# Designing an antibody Fv against a GIY-YIG nuclease family protein

The target is a bacterial protein of the GIY-YIG nuclease family, possibly a single domain of it. Its binding site combines a C-terminal helix, the loop after it and a nearby strand.

Target sequence: MWYVYILECADHTFYTGITTNLDERLREHNEGNGARYTRGRRPLRLVYSEDARDRSEAQSHEYRIKQLSRKEKSRLIAGGS

Starting Fv: VH: EVQLQQSGVELVRAGSSVKMSCKASGYTFTDYTMNWVKQRPGQGLEWIGYNDPFTGETTYNEKFKGKTTLTVDKSSNTAYMQLRSLTSEDSAVYFCARARQRFSPRNLDYWGQGTTLTVSS VL: DIQMTQIPSSLSASLGDRVSISCRASQDVEDWLNWYQQKPDGTIKLLIYFADSLASGVPSRFSGSGSGTDYSLTISNLEQEDIATYFCQQDYGTPMTFGGGTKLEIK

The two are predicted to dock like this:
């Protein structure tokens, strides 16, 4: 099972990624072992996730989410799906 | 059907403590935070804090730190709020409410019926 | 803390009327603004989230609007069951905070 997720950074910006293990990935980000973008913006909080059947679907959804404006991402997060 | 069933009316003496409960059903308990809200007569609503039953972590409104302890029992899908050193200012209706988002206490989409607490001298 | 100011504090209207309730935040809350209904028996439910999104099962005569610091709840075609107190709430910052409420009565 793959997941597409959004993290809220300490500066209130959003980071989108994919993983097979949400808890482990969040821990990696908060330990400074996630991504360059998030390393300087800790602590991070998981604010959205959705399931994907495989990596290809997860990457496609990740790309779509990354194209969203801040307001569009916020609406996605607020709706919880 | 999502339901949050709160414990009954409490009448307690000033200086004592009380622990009230909120039993959840109809959803995966660990996927939502459990929030608590205070409503005094003739006054608005105040957010107390939440517990995340997945992580066991708790976040408090600073106004209620030291007054409250929020806990959960995952085996019974029940959240608890303890209030200590009770005064007349603590007389209110207390609601539990779950956050719509799985990981973040954003909007409060389902509410319990409320527990009325009366603190007597 | 972000302060939420609701106007009016009470409102009396007739069946079928259209009414609006105002909510002002002390800072930009970026549409992170919700509306709740508290019935006379004390029960509370979510009406609107993220400024203008209708919660599940809520009639379409309820609508939300606004941005920045200024938001509104509109109820068109008032019905008897709309007798309630309405609260706005921001979930942009911590602590989340509520407006003082607007009590709606039907003549």

The helix includes R70 to G79, the loop G80, and the strand R45 to S49. Binder residues are marked HC (heavy chain) or LC (light chain) and numbered sequentially along each chain; unmarked residues are the target's. Every structure and outcome here is a computed prediction, with no measurement behind it.

## The heavy-chain loops

The first candidate is HC F103Q/R106L. HC F103 rests against S49, while HC R106 forms a salt bridge with E8 and sits near the like charge of R45. Predicted binding is weaker than for the starting design. No reliable pose emerges, and either the lost ring or the lost charge could be responsible.

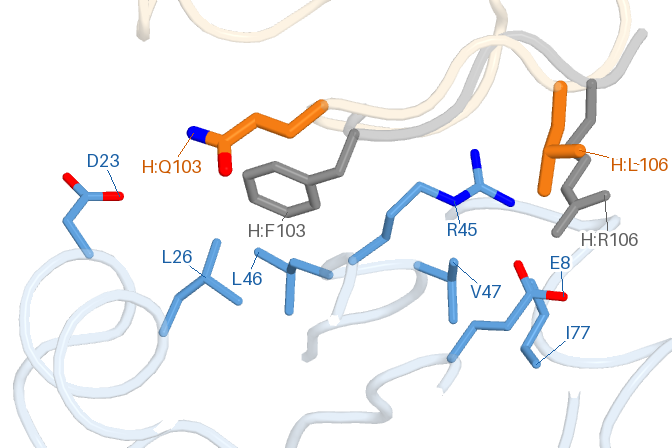
HC F103Q/R106L with target residues including E8, R45, L46 and V47, showing old side chains in gray, new ones in orange and the target in blue. Each close-up shows one of several predicted models, with close polar atoms joined by dashes; only those that persist from model to model count as bonds in the text.

HC T55S removes a methyl group from a CDR-H2 residue with no consistent target contact. It is predicted to be advantageous and becomes the running best. The serine makes no lasting contact either, but HC R100 now lies against G79 and hydrogen-bonds to its backbone, and HC Q101 bonds to the I77 backbone. The effect seems indirect.

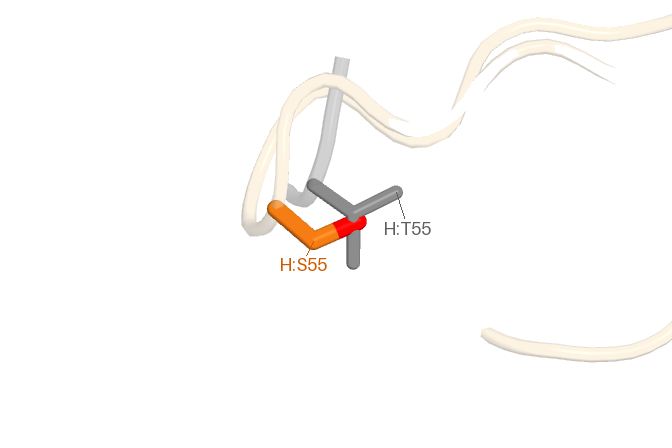
HC T55S, with no target residue near enough to draw.

## The helix and its margins

LC E30Y replaces the glutamate that pairs with R70. The candidate is expected to be a much weaker binder. Tyrosine only grazes R70, suggesting that a neutral ring is a poor substitute for the opposite charge.

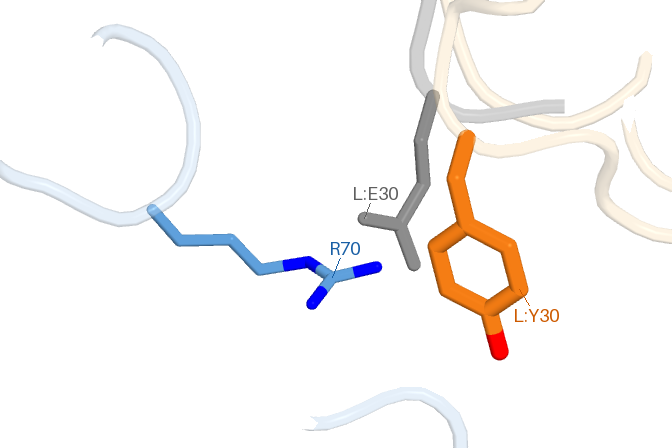
LC E30Y beside R70.

HC R100K and LC Y92W come together, altering the arginine at G79 and a tyrosine that leans on H12. The pair scores below the running best. Lysine shifts to G80 without the backbone hydrogen bond, tryptophan hardly reaches H12, and HC Q101 loses its bond to I77. Similar chemistry evidently need not preserve geometry.

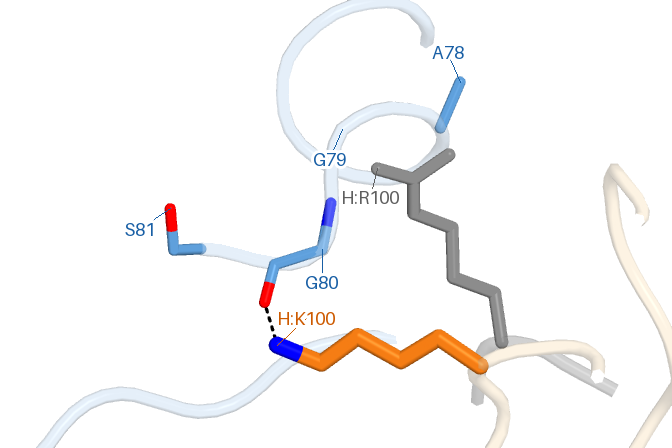
HC R100K beside A78, G79, G80 and S81.

In HC F54M/LC F50L, the heavy-chain ring only brushes D23, whereas the light-chain ring covers K71, S74, R75 and A78. Predicted binding is far weaker. Methionine finds no stable partner, leucine keeps just S74 and R75, and LC Y49 loses G79. Reduced helix coverage is the likelier cause, though neither change is tested alone.

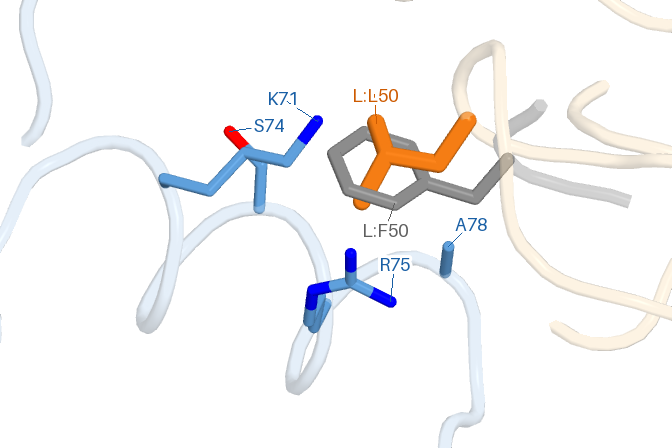
LC F50L against K71, S74, R75 and A78.

HC S104I enlarges a serine that now only skims R45 and V47 on the strand. This is predicted to be damaging. Isoleucine fits against both, but HC R100 loses G79 and HC Q101 loses its bond to I77. The added bulk may pull CDR-H3 away from the helix end.

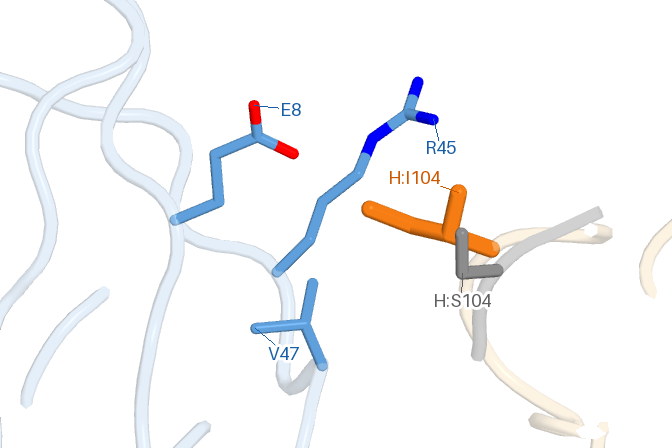
HC S104I with E8, R45 and V47.

LC Y49V shortens a framework residue lying over A78 and G79. The candidate scores below the running best. Valine retains only A78, and LC Y92 loses H12. With so little side chain on the target here, the binder probably has to supply the reach.

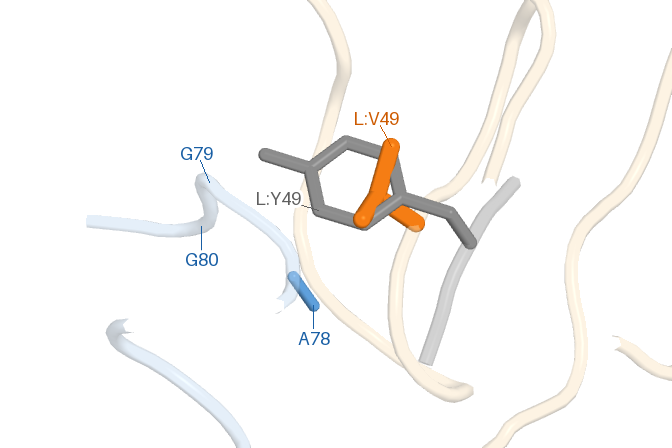
LC Y49V near A78, G79 and G80.

HC R106G/LC F50S removes both the salt bridge to E8 and the ring spanning K71 to A78. The combination is predicted to be severely damaging. The complex cannot be placed with confidence, so the two losses cannot be weighed separately.

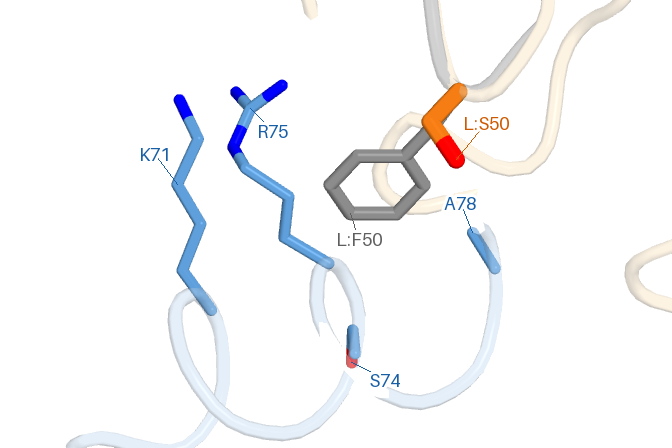
LC F50S, overlaid on the earlier design's pose, with K71, S74, R75 and A78.

## CDR-L1, CDR-H3 and their neighbours

LC E30Y/W32S changes the partner of R70 along with the tryptophan that sits against S74, I77 and A78. Predicted binding falls far below that of the running best, and the pose is uncertain. LC E30Y already carries a heavy penalty alone, so this says little about the tryptophan.

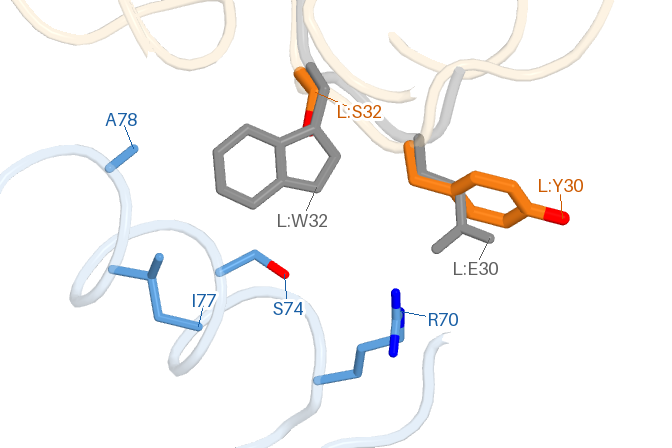
LC E30Y/W32S with R70, S74, I77 and A78.

HC S104R puts a long, positive side chain in place of the serine near R45 and V47. A weaker binder is expected. The arginine presses against R45, bringing like charges together, and LC Y92 loses H12. Repulsion may add to a cost of bulk, as isoleucine also suggested.

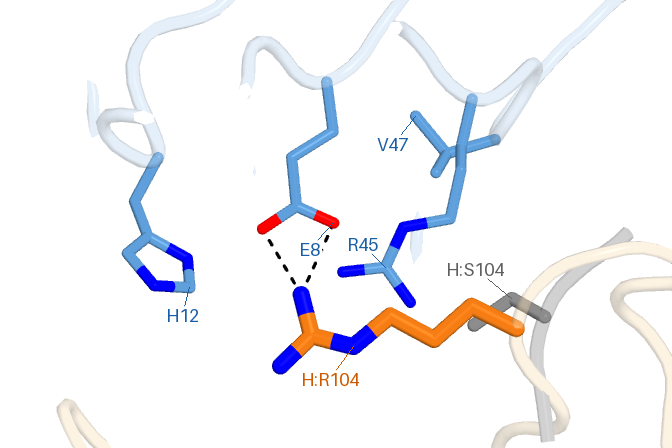
HC S104R with E8, H12, R45 and V47.

LC W32V alone changes the ring against S74, I77 and A78. It scores far below the running best and yields no dependable pose. Valine is still hydrophobic, so the size and flat face of tryptophan are probably what this patch needs.

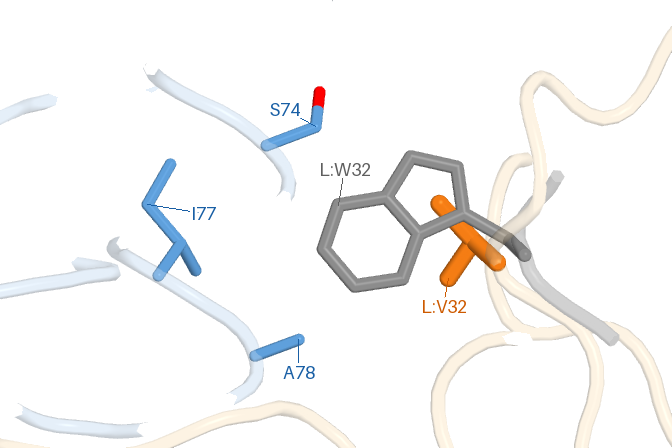
LC W32V facing S74, I77 and A78.

HC R106N/LC Y92I replaces the partners of E8 and H12. Together they are predicted to be strongly damaging. Neither new residue holds a target contact, and HC Q101 loses its I77 bond, although HC R100 gains G80. Giving up both outlying contacts may loosen the fit.

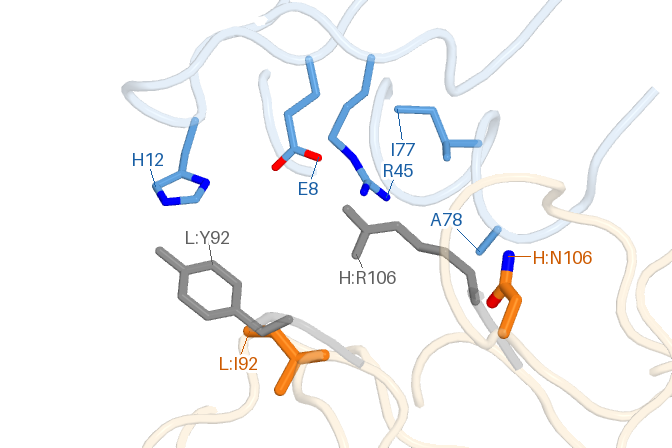
HC R106N/LC Y92I with E8, H12, R45, I77 and A78.

HC P105E/N107F changes a proline that just reaches R45 and an asparagine hydrogen-bonded to the A78 backbone. The candidate is expected to bind much more weakly, and its placement is unresolved. Removing proline may relax the loop, and a phenylalanine side chain cannot make that hydrogen bond; either could matter.

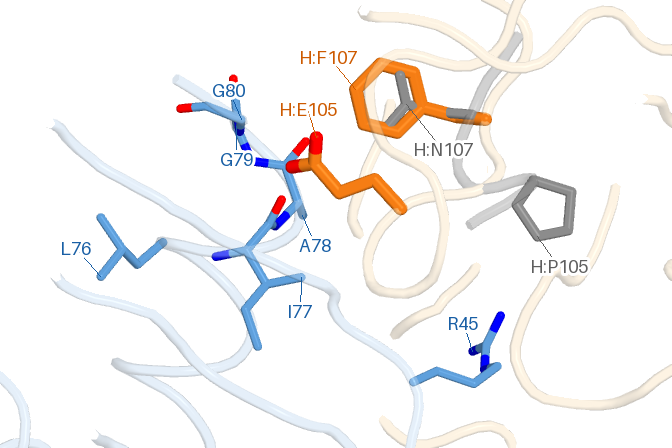
HC P105E/N107F, overlaid on the earlier design's pose, with R45 and L76 to G80.

LC E30T/Y92N puts smaller polar residues where the binder meets R70 and H12. Predicted binding is weaker. Both contacts disappear, and HC R100 moves from G79 to G80. The result fits a preference for an acid opposite R70, without isolating it.

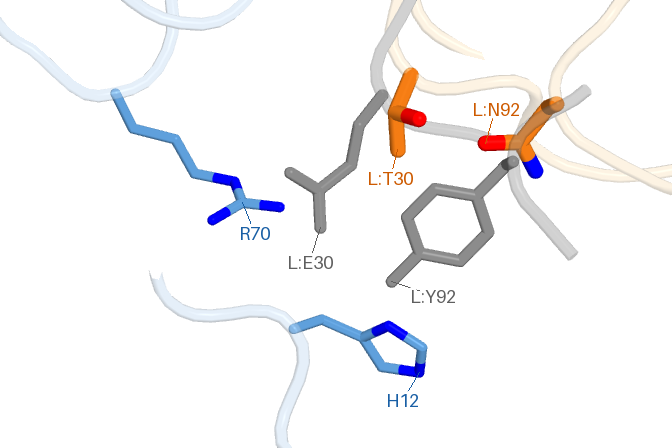
LC E30T/Y92N with R70 and H12.

HC F54V/LC F50S shrinks the ring near D23 and the one covering K71, S74, R75 and A78. It scores far below the running best, with no trustworthy pose. Every candidate lacking LC F50 so far fares badly, which implicates that ring, though each carries a second change.

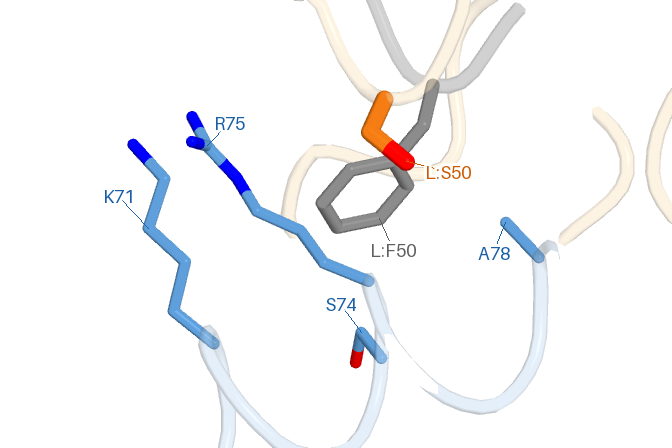
LC F50S with K71, S74, R75 and A78.

## The helix end and the strand

HC Q101N/LC Y49W shortens a glutamine hydrogen-bonded to the V47 and I77 backbones and enlarges the ring over A78 and G79. The candidate is expected to be a stronger binder and becomes the running best, retaining HC T55S. Asparagine settles against G80, and tryptophan adds R75 to A78 and G79, while the HC R106 bridge to E8 and the LC Y92 contact with H12 are lost. Broader helix coverage would fit the valine result, but the credit belongs to the pair.

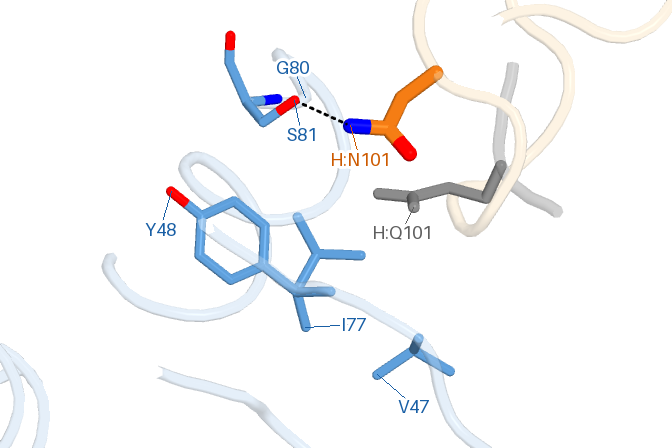
HC Q101N with V47, Y48, I77, G80 and S81.

HC F103Y/S104D alters the ring now lying along L46, V47, Y48 and S49, plus a serine that no longer has a steady partner. Predicted binding is weaker. Yet tyrosine keeps those contacts and hydrogen-bonds to S49, and aspartate forms a salt bridge with R45. The contacts do not explain the result, though stripping water from polar groups can cost more than new bonds return.

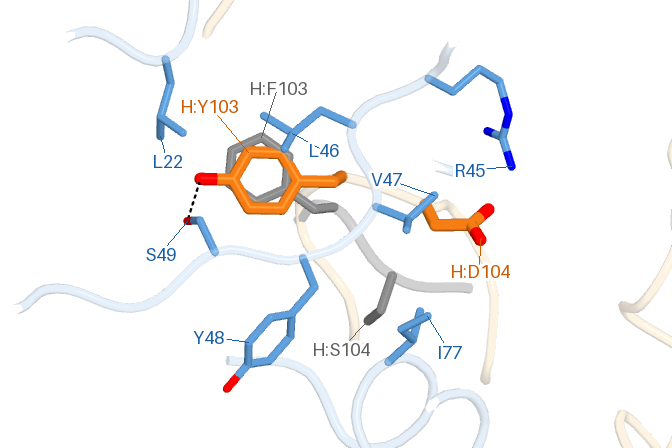
HC F103Y/S104D along R45, L46, V47, Y48 and S49.

HC R100S trims the arginine resting on G79. It is predicted to be tolerated, scoring about level with the running best, and is not carried forward. Serine hydrogen-bonds to the A78 backbone, and HC R106 gains bonds to the V47 and I77 backbones, which may offset the lost packing.

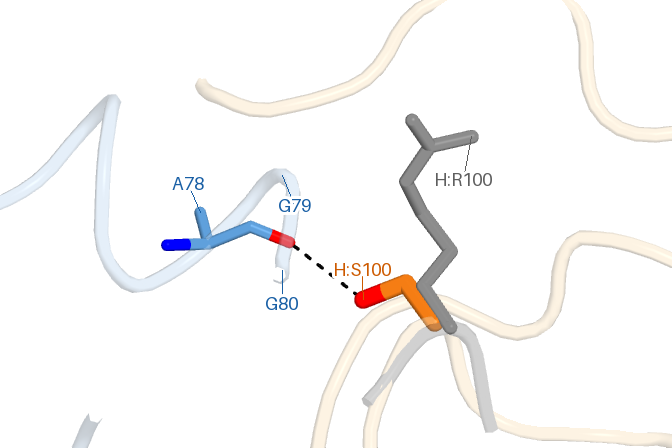
HC R100S beside A78, G79 and G80.

## The overall design and the target's preferences

The best design carries HC T55S/Q101N and LC Y49W. Its predicted binding is much stronger than that of the starting Fv, with moderate confidence in the modelled interface.

Final sequence: VH: EVQLQQSGVELVRAGSSVKMSCKASGYTFTDYTMNWVKQRPGQGLEWIGYNDPFSGETTYNEKFKGKTTLTVDKSSNTAYMQLRSLTSEDSAVYFCARARNRFSPRNLDYWGQGTTLTVSS VL: DIQMTQIPSSLSASLGDRVSISCRASQDVEDWLNWYQQKPDGTIKLLIWFADSLASGVPSRFSGSGSGTDYSLTISNLEQEDIATYFCQQDYGTPMTFGGGTKLEIK

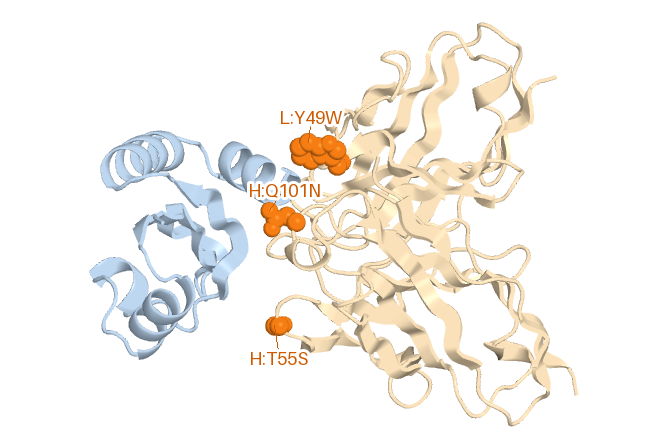
The final complex, with the target in pale blue, the binder in pale orange and side chains that differ from the start as orange spheres.

The predictions favor large aromatic side chains along the target helix: LC W32 at S74, I77 and A78, LC F50 from K71 to A78, and LC W49 at R75, A78 and G79. Acids meet the helix's positive charges, with LC E30 at R70, LC D31 at K71 and LC D52 at R75, which also hydrogen-bonds to LC S53. Of these polar positions, only LC E30 is varied.

On the heavy chain, the favored design lays HC F103 along the strand, bonds HC N107 to the A78 backbone and sets HC N101 against G80, although changes at these positions only come in pairs. A small serine is preferred at HC 104 and, apparently indirectly, at HC 55, while HC 100 accepts arginine or serine.

The predictions argue against shrinking the helix-facing rings, removing the acid opposite R70, or placing bulk or positive charge at HC 104 beside R45. An added contact is no guarantee of stronger predicted binding.